Engineer: The target is a DUF952 domain-containing protein from Bacteroidota, possibly one domain of it: MIYHLISEAAWNKQIHERVLKVPSLEVEGFIHCCTQQQIEGVLSRYFKGQTDLLVLAIDEHKLEAELRLEKSTNDELFPHVYGAINKGAILSVNRVGKQN

The starting nanobody, numbered sequentially: QVQLVESGGGSVQAGGSLRLSCAASGSTSSISVMGWFRQAPGKEREGVAALGVKRGKAYYADSVKGRFTVSLDNAKNTVYLQMNSLKPEDTALYYCAAIRAGWFYYGSPNAFQYWGQGTQVTVSA

Here is the predicted structure of the unmutated complex.
Amino acid sequence: MIYHLISEAAWNKQIHERVLKVPSLEVEGFIHCCTQQQIEGVLSRYFKGQTDLLVLAIDEHKLEAELRLEKSTNDELFPHVYGAINKGAILSVNRVGKQN
Amino acid sequence: QVQLVESGGGSVQAGGSLRLSCAASGSTSSISVMGWFRQAPGKEREGVAALGVKRGKAYYADSVKGRFTVSLDNAKNTVYLQMNSLKPEDTALYYCAAIRAGWFYYGSPNAFQYWGQGTQVTVSA
């Protein structure tokens, strides 16, 4: 199981699309994901003070795009998805309970 | 360490053009994304454009699409922001920023690890 964090607004813009795309896919060639153990670190590092966030739970075995585990922040391995995320791989969408 | 130095700011009348430069020095080989942010008085710092160093692909804020162009000179480790058709609303302090790893959300200043000191752009009506 891997996870992607996205604003509610950005998710709602794509609610009817077959796939999820985010700006990093165009700019870097992949979508940033994390493991469950990495979620809190990602929230504090990139989403500090931000509300209205969603956590997408993704079954990596259902991904159509290539998944790579690559070194990133703090020399940790992070899951990177090299393509759009098919909605069929998204098992759940939950609101993050984090406050500003 | 990475150092970023902006230049090219100034004053221009509406409809004019400016070109900003951001020279990167130090441990630059692992920079993955370079970008431009701006902050107007009394407003939050907002993303303007970002460029993937390896892919050469750019992303632009809706407010500047078609008017601003970001480019990279790899030999000089310098990113440029060409600003055309400038409007008074573009008046702001413009910052260059860079990320070595872990860019998770486009437009978030929290994603960027290195920042320049900023260069002022003033557009008069």

Analyst: Every structure here is computed, and every verdict on binding comes from those predicted interfaces, not from measurement.

Engineer: The first variant is R100L+N110L, in the binder's CDR3. R100 has no consistent target contact, and N110 hydrogen-bonds to the backbone of target K48. How does it fare?

Analyst: It scores above the start and becomes the running best. L100 still has no consistent partner, while L110 lies against K48. Leucine may suit the nonpolar stem of that lysine, though neither change is tested alone.

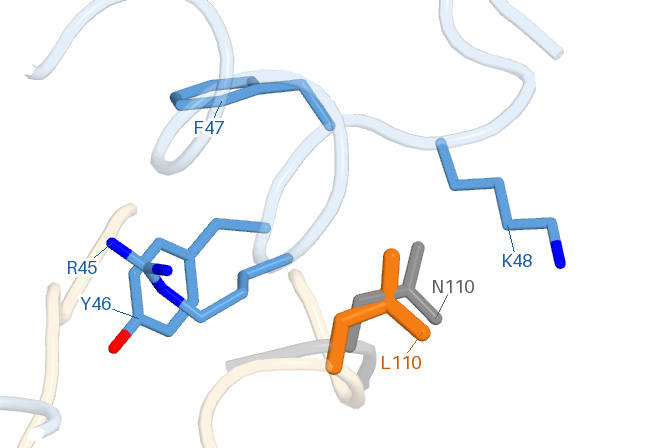
N110L beside target R45, Y46, F47 and K48, with the old side chain gray, the new one orange and the target blue. Only one of the repeated predictions is pictured each time, with dashes for its possible hydrogen bonds; the discussion ignores those that don't recur across predictions.

Engineer: What about A50L+Y106R? A50 in CDR2 makes no lasting target contact, and Y106 in CDR3 rests on target P23.

Analyst: The pair is predicted to be strongly deleterious, with no reliable placement of the binder. Arginine may be a poor substitute for a ring against proline, or the larger L50 may crowd the binder's own loops.

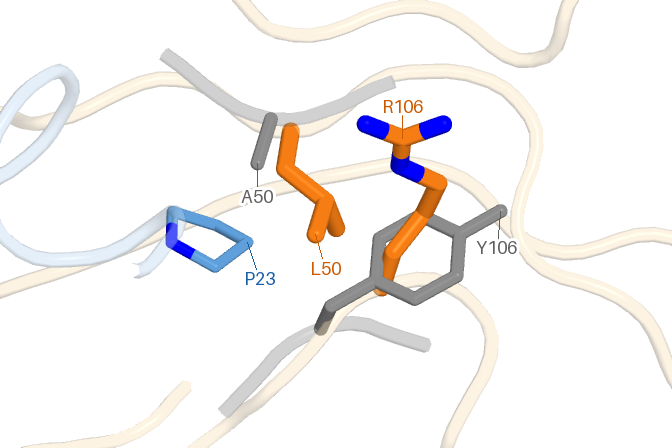
Y106R and A50L, with target P23.

Engineer: In V33Y+L110Y, CDR1's V33 starts against V27 and E28 of a target helix, and L110 against target K48. What do tyrosines do there?

Analyst: They make the binder far less likely to bind, by the model, which finds no dependable pose. One or both sites may lack room for a large ring.

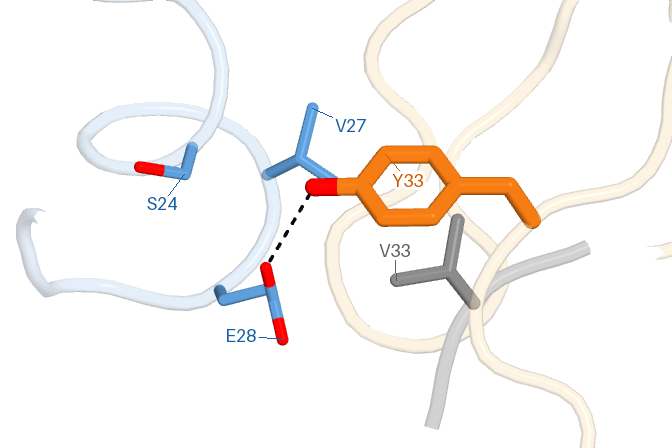
V33Y near target S24, V27 and E28.

Engineer: Next is W103I+Y105V, in CDR3. W103 fills a target pocket of H4, L5, H32, C33, C34, V42, Y46 and F47, and its backbone hydrogen-bonds to Y46. Y105 leans on target F47.

Analyst: This scores below the running best, and its placement is uncertain. Isoleucine probably cannot fill a pocket that accommodates tryptophan's broad double ring, although Y105V could also contribute.

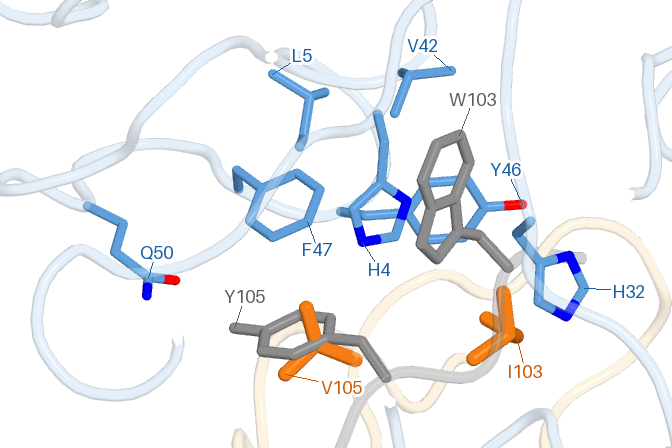
W103I and Y105V, with target H4, L5, H32, V42, Y46 and F47.

Engineer: And Y105V+S108N? Y105 meets target F47, while S108, also in CDR3, only grazes target Y46.

Analyst: That combination is predicted to be strongly beneficial and becomes the running best. V105 keeps the F47 contact, and N108 hydrogen-bonds to the Y46 backbone, plausibly because its amide reaches farther than serine's hydroxyl. Valine is evidently acceptable at 105 here, which points to W103I as the previous variant's problem.

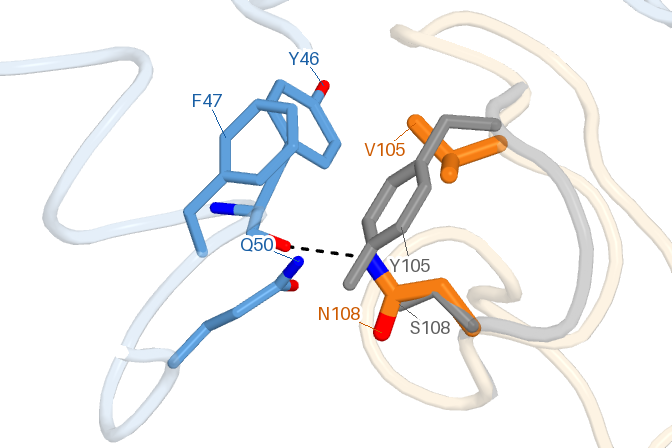
Y105V and S108N beside target Y46, F47 and Q50.

Engineer: Take V33W+R55Y. V33 touches target V27 and E28. R55, in CDR2, hydrogen-bonds to the backbone of target E26 and lies along E28 and G29.

Analyst: It scores far below the running best, without a trustworthy pose. Bulk at 33 is again a suspect, but the variant also removes a flexible, positive hydrogen-bond donor from an acidic stretch of the target.

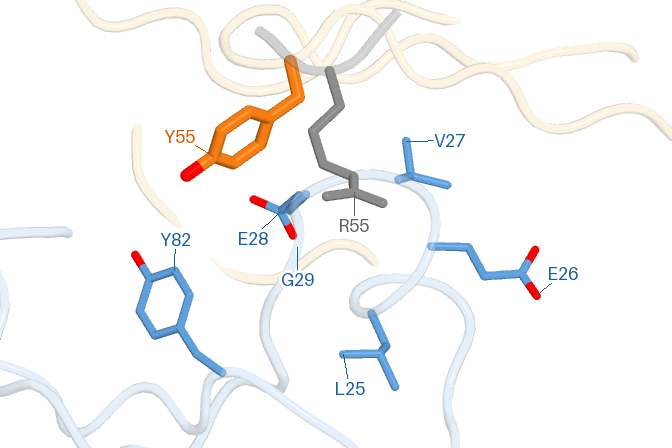
R55Y near target E26, V27, E28 and G29.

Engineer: How about F104Q+N108L? F104 in CDR3 covers target P23, S24, V27 and E28, with a backbone hydrogen bond to H32. N108 bonds to the target's Y46 backbone.

Analyst: By the model, it is much less likely to bind. The pose shifts: Q104 moves to target F47 and hydrogen-bonds to Y46 and Q50, while L108 has no regular partner. Binder Y106 gains target V27 and E28, but V33 loses V27 and L110 loses Y46. The new bonds apparently cannot replace the ring and the N108 bond.

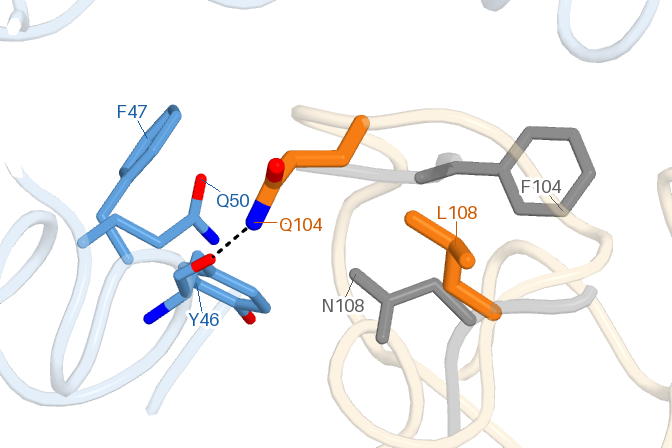
F104Q and N108L with target Y46, F47 and Q50, the old binder overlaid on the new pose.

Engineer: W103F+F104W swaps the binder's rings, with W103 starting in the pocket and F104 on the target's P23 helix. What happens?

Analyst: The swap is predicted to be deleterious. The loop shifts so that W104 occupies the pocket and F103 covers the helix, suggesting that each site prefers its original ring type. Binder G102 loses its backbone bond to target S72 and L110 loses target Y46. New contacts from binder N108 and A111 seem not to compensate.

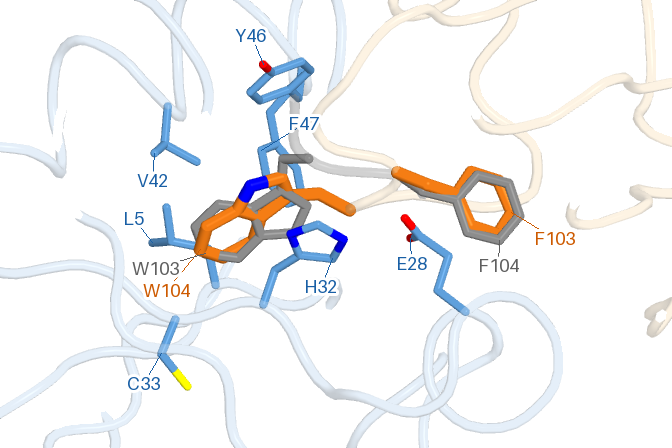
F104W and W103F among target L5, E28, H32, C33, V42, Y46 and F47.

Engineer: Consider Y106H+N108Q. Y106 sits on target P23, and N108 bonds to the target's Y46 backbone.

Analyst: It scores about level with the running best, which stays. H106 still meets P23, while Q108 only brushes target Y46 and Q50. A smaller ring appears acceptable, and the N108 bond may be dispensable, unless the changes offset each other.

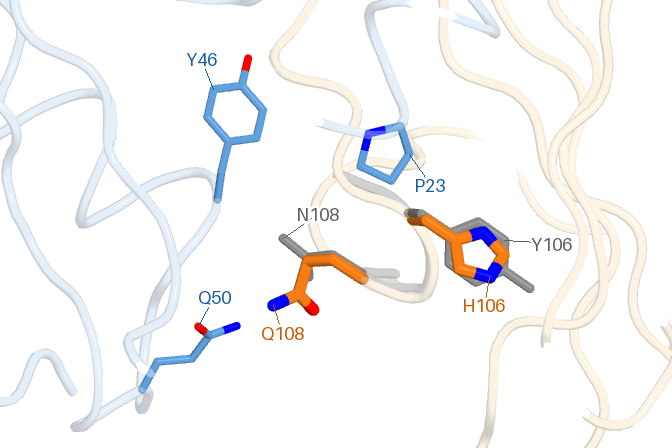
N108Q and Y106H with target P23, Y46 and Q50.

Engineer: What of S32A+F104W? S32 in CDR1 skims target E28, and F104 covers the P23 helix while its backbone bonds to target H32.

Analyst: This variant is less likely to bind, by the model. A32 skims E28 as serine does. W104 keeps target P23, S24 and V27 but loses E28 and the H32 bond, so the larger ring probably seats less well.

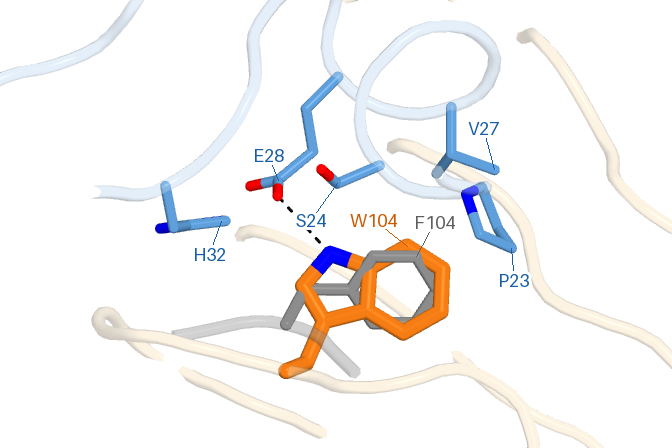
F104W against target P23, S24, V27, E28 and H32.

Engineer: Then A101G+Y106F, both in CDR3. A101 contacts S72 on a target strand, and Y106 contacts target P23.

Analyst: It scores above the running best and replaces it. G101 only lightly touches target Y46 and S72, and F106 stays on P23, so the tyrosine hydroxyl seems unnecessary. Glycine might let the loop settle more easily, but the contacts don't explain the gain.

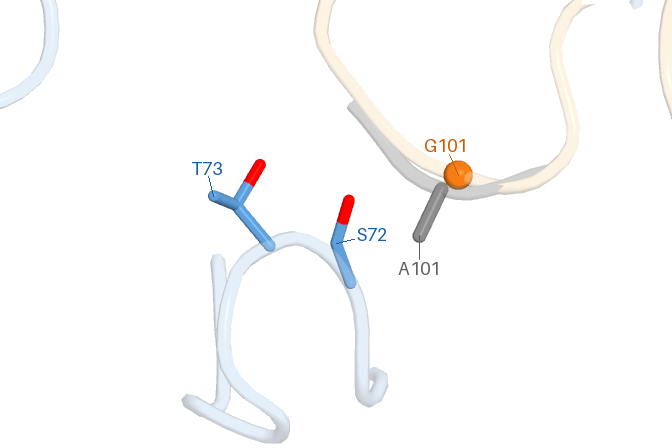
A101G beside target S72 and T73.

Engineer: And S32R+G101Y? S32 is at the fringe of target E28, and G101 at the fringe of target Y46 and S72.

Analyst: Together they are predicted to be neutral, so neither is kept. R32 forms a salt bridge with E28, and Y101 grazes target Y46 and T73. The bridge may be worth little if water competes for it, or Y101 may cancel its benefit.

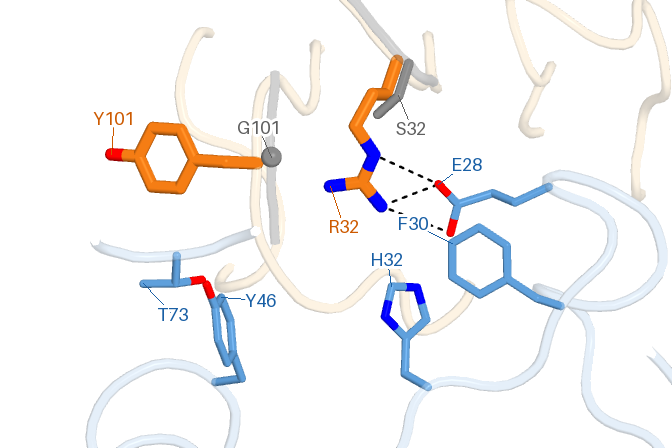
S32R and G101Y with target E28, F30, H32, Y46 and T73.

Engineer: F104Q+F106M replaces the binder's rings on the target's P23 helix: F104, which also bonds to target H32, and F106, which touches P23. What is the result?

Analyst: It scores far below the running best, and the binder cannot be placed with confidence. Both variants containing Q104 fare badly, suggesting that this surface favors a nonpolar ring, though M106 may share the blame.

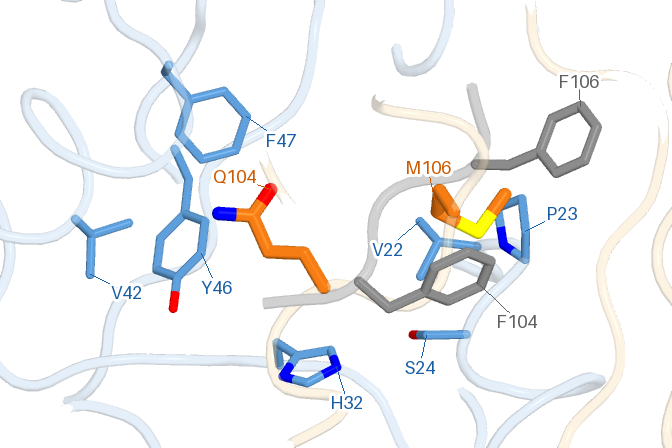
F104Q and F106M overlaid on the earlier design's pose, with target P23, S24, H32, Y46 and F47.

Engineer: In R55N+W103G, R55 starts along target E28 and G29, bonded to the E26 backbone, and W103 starts in the pocket.

Analyst: The prediction is strongly deleterious, with no credible pose. Glycine offers no side chain to fill the pocket, and asparagine lacks arginine's reach and charge. Either loss could be responsible.

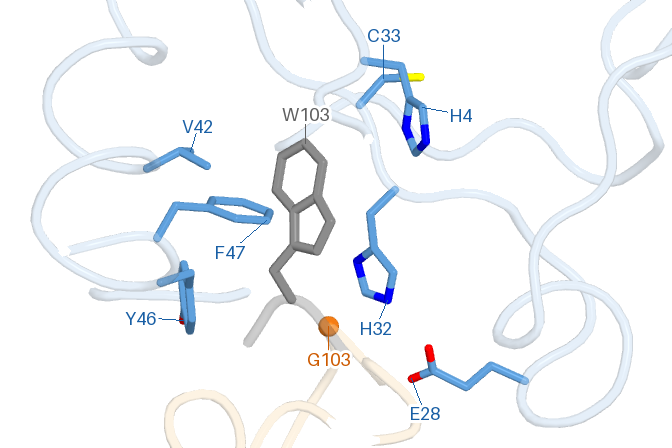
W103G overlaid on the earlier design's pose, with target H4, E28, H32, C33, V42, Y46 and F47.

Engineer: What about S32D+A111S? S32 has slight contact with target E28, and A111 in CDR3 with target Y46.

Analyst: The model makes this more likely to bind, and it becomes the running best. D32 puts a negative charge near E28, normally unfavorable, and S111 still only grazes Y46. Binder W103 regains its backbone bond to Y46, so a subtle loop adjustment may help. The changed residues' own contacts don't account for the gain.

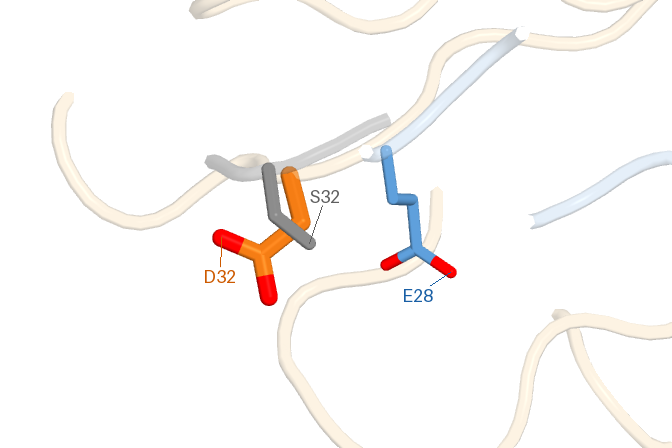
S32D beside target E28.

Engineer: K54R+K57S is in CDR2. K54 has no persistent target contact, and K57 brushes target E26 and V27.

Analyst: It is predicted to be neutral, leaving the running best in place. R54 remains without a partner and S57 brushes the same residues, so both positions look peripheral.

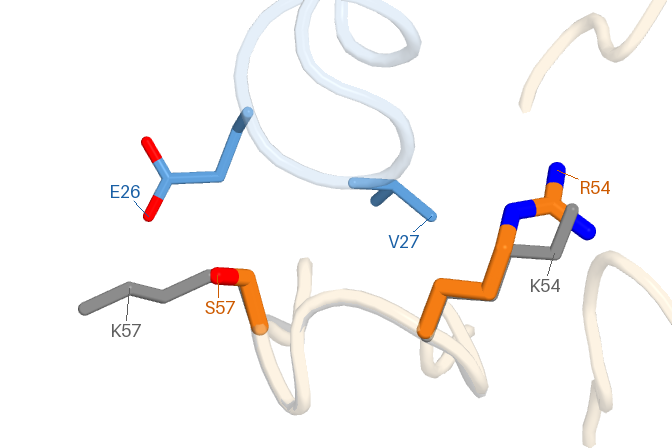
K57S and K54R with target E26 and V27.

Engineer: How does G102P+L110I do? G102 in CDR3 makes a backbone hydrogen bond to target S72, and L110 lies against target Y46, F47 and K48.

Analyst: It scores far below the running best. P102 touches target Y46, S72 and F78 and bonds through its backbone to H32 instead of S72. I110 keeps Y46 and K48 but loses F47, and binder W103 loses its Y46 bond. Proline is rigid and has no backbone NH, so it may distort the loop beside the pocket. Isoleucine's different branching could also matter.

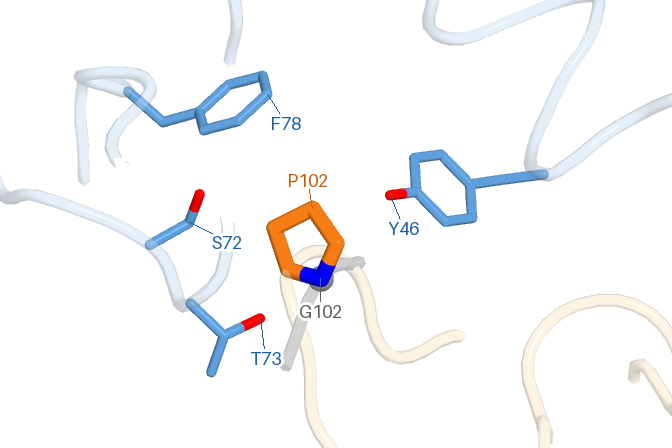
G102P among target Y46, S72, T73 and F78.

Engineer: Now V33I+K57S. V33 rests against target V27 and E28, and K57 skims target E26 and V27.

Analyst: By the model, it is about as likely to bind as the running best, which stays. I33 and S57 keep those contacts, and binder D32 is no longer close to target E28. Position 33 seems to accept a modestly larger aliphatic side chain, in contrast to the variants with rings there.

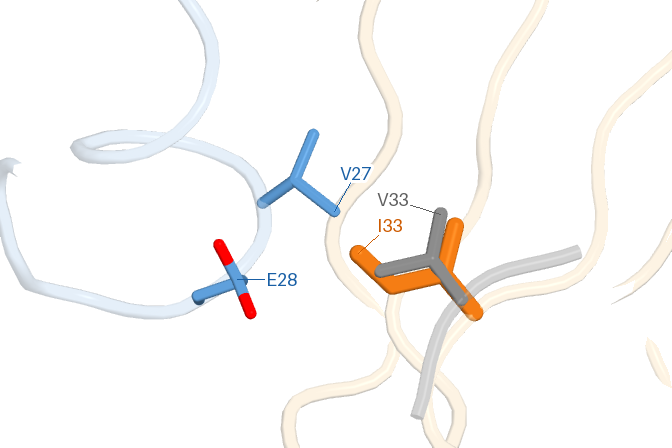
V33I against target V27 and E28.

Engineer: And L51V+G52Y, in CDR2? Both original residues make only glancing contact with target V27.

Analyst: The pair is predicted to be strongly deleterious, and the pose becomes unreliable. Such light contacts don't explain that. Tyrosine may not fit where glycine sits, or the changes may reshape CDR2.

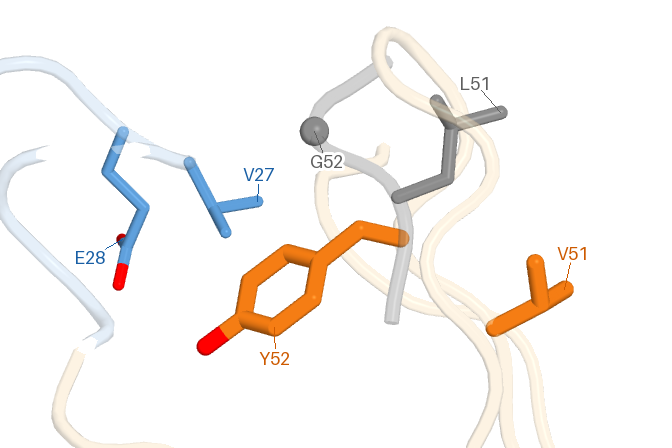
G52Y and L51V near target V27 and E28.

Engineer: Which design is best overall?

Analyst: The one carrying S32D+R100L+A101G+Y105V+Y106F+S108N+N110L+A111S. It scores far above the start and has a confidently predicted interface, though whether it really binds is unknown.

Its sequence is: QVQLVESGGGSVQAGGSLRLSCAASGSTSSIDVMGWFRQAPGKEREGVAALGVKRGKAYYADSVKGRFTVSLDNAKNTVYLQMNSLKPEDTALYYCAAILGGWFVFGNPLSFQYWGQGTQVTVSA

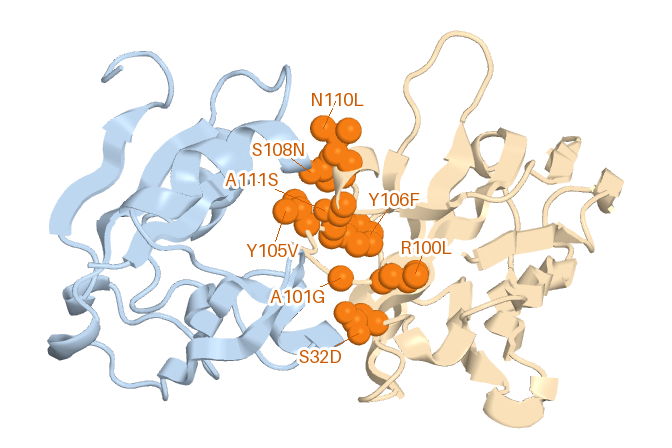
The whole final complex, with the target pale blue, the binder pale orange and the side chains that differ from the start as orange spheres.

Engineer: What does this target want from a binder?

Analyst: The predictions favor a CDR3 with tryptophan at 103, filling the target pocket around H32, Y46 and F47, and phenylalanine at 104, covering the P23 helix. Around them they favor glycine at 102 for the backbone bond to target S72, a ring at 106 against P23, and leucine at 110 against Y46, F47 and K48. Valine at 105 with asparagine at 108 gives the largest predicted gain.

Outside CDR3, they favor valine or isoleucine at 33 against target V27 and E28, and keeping R55 along the acidic stretch. Binder positions 54, 57 and 101 look tolerant, and a salt bridge from 32 brings no evident benefit.

They disfavor shrinking 103, glutamine or tryptophan at 104, proline at 102, arginine at 106, and large rings at 33 or 52. Because every change comes paired with another, these preferences for single positions remain inferences.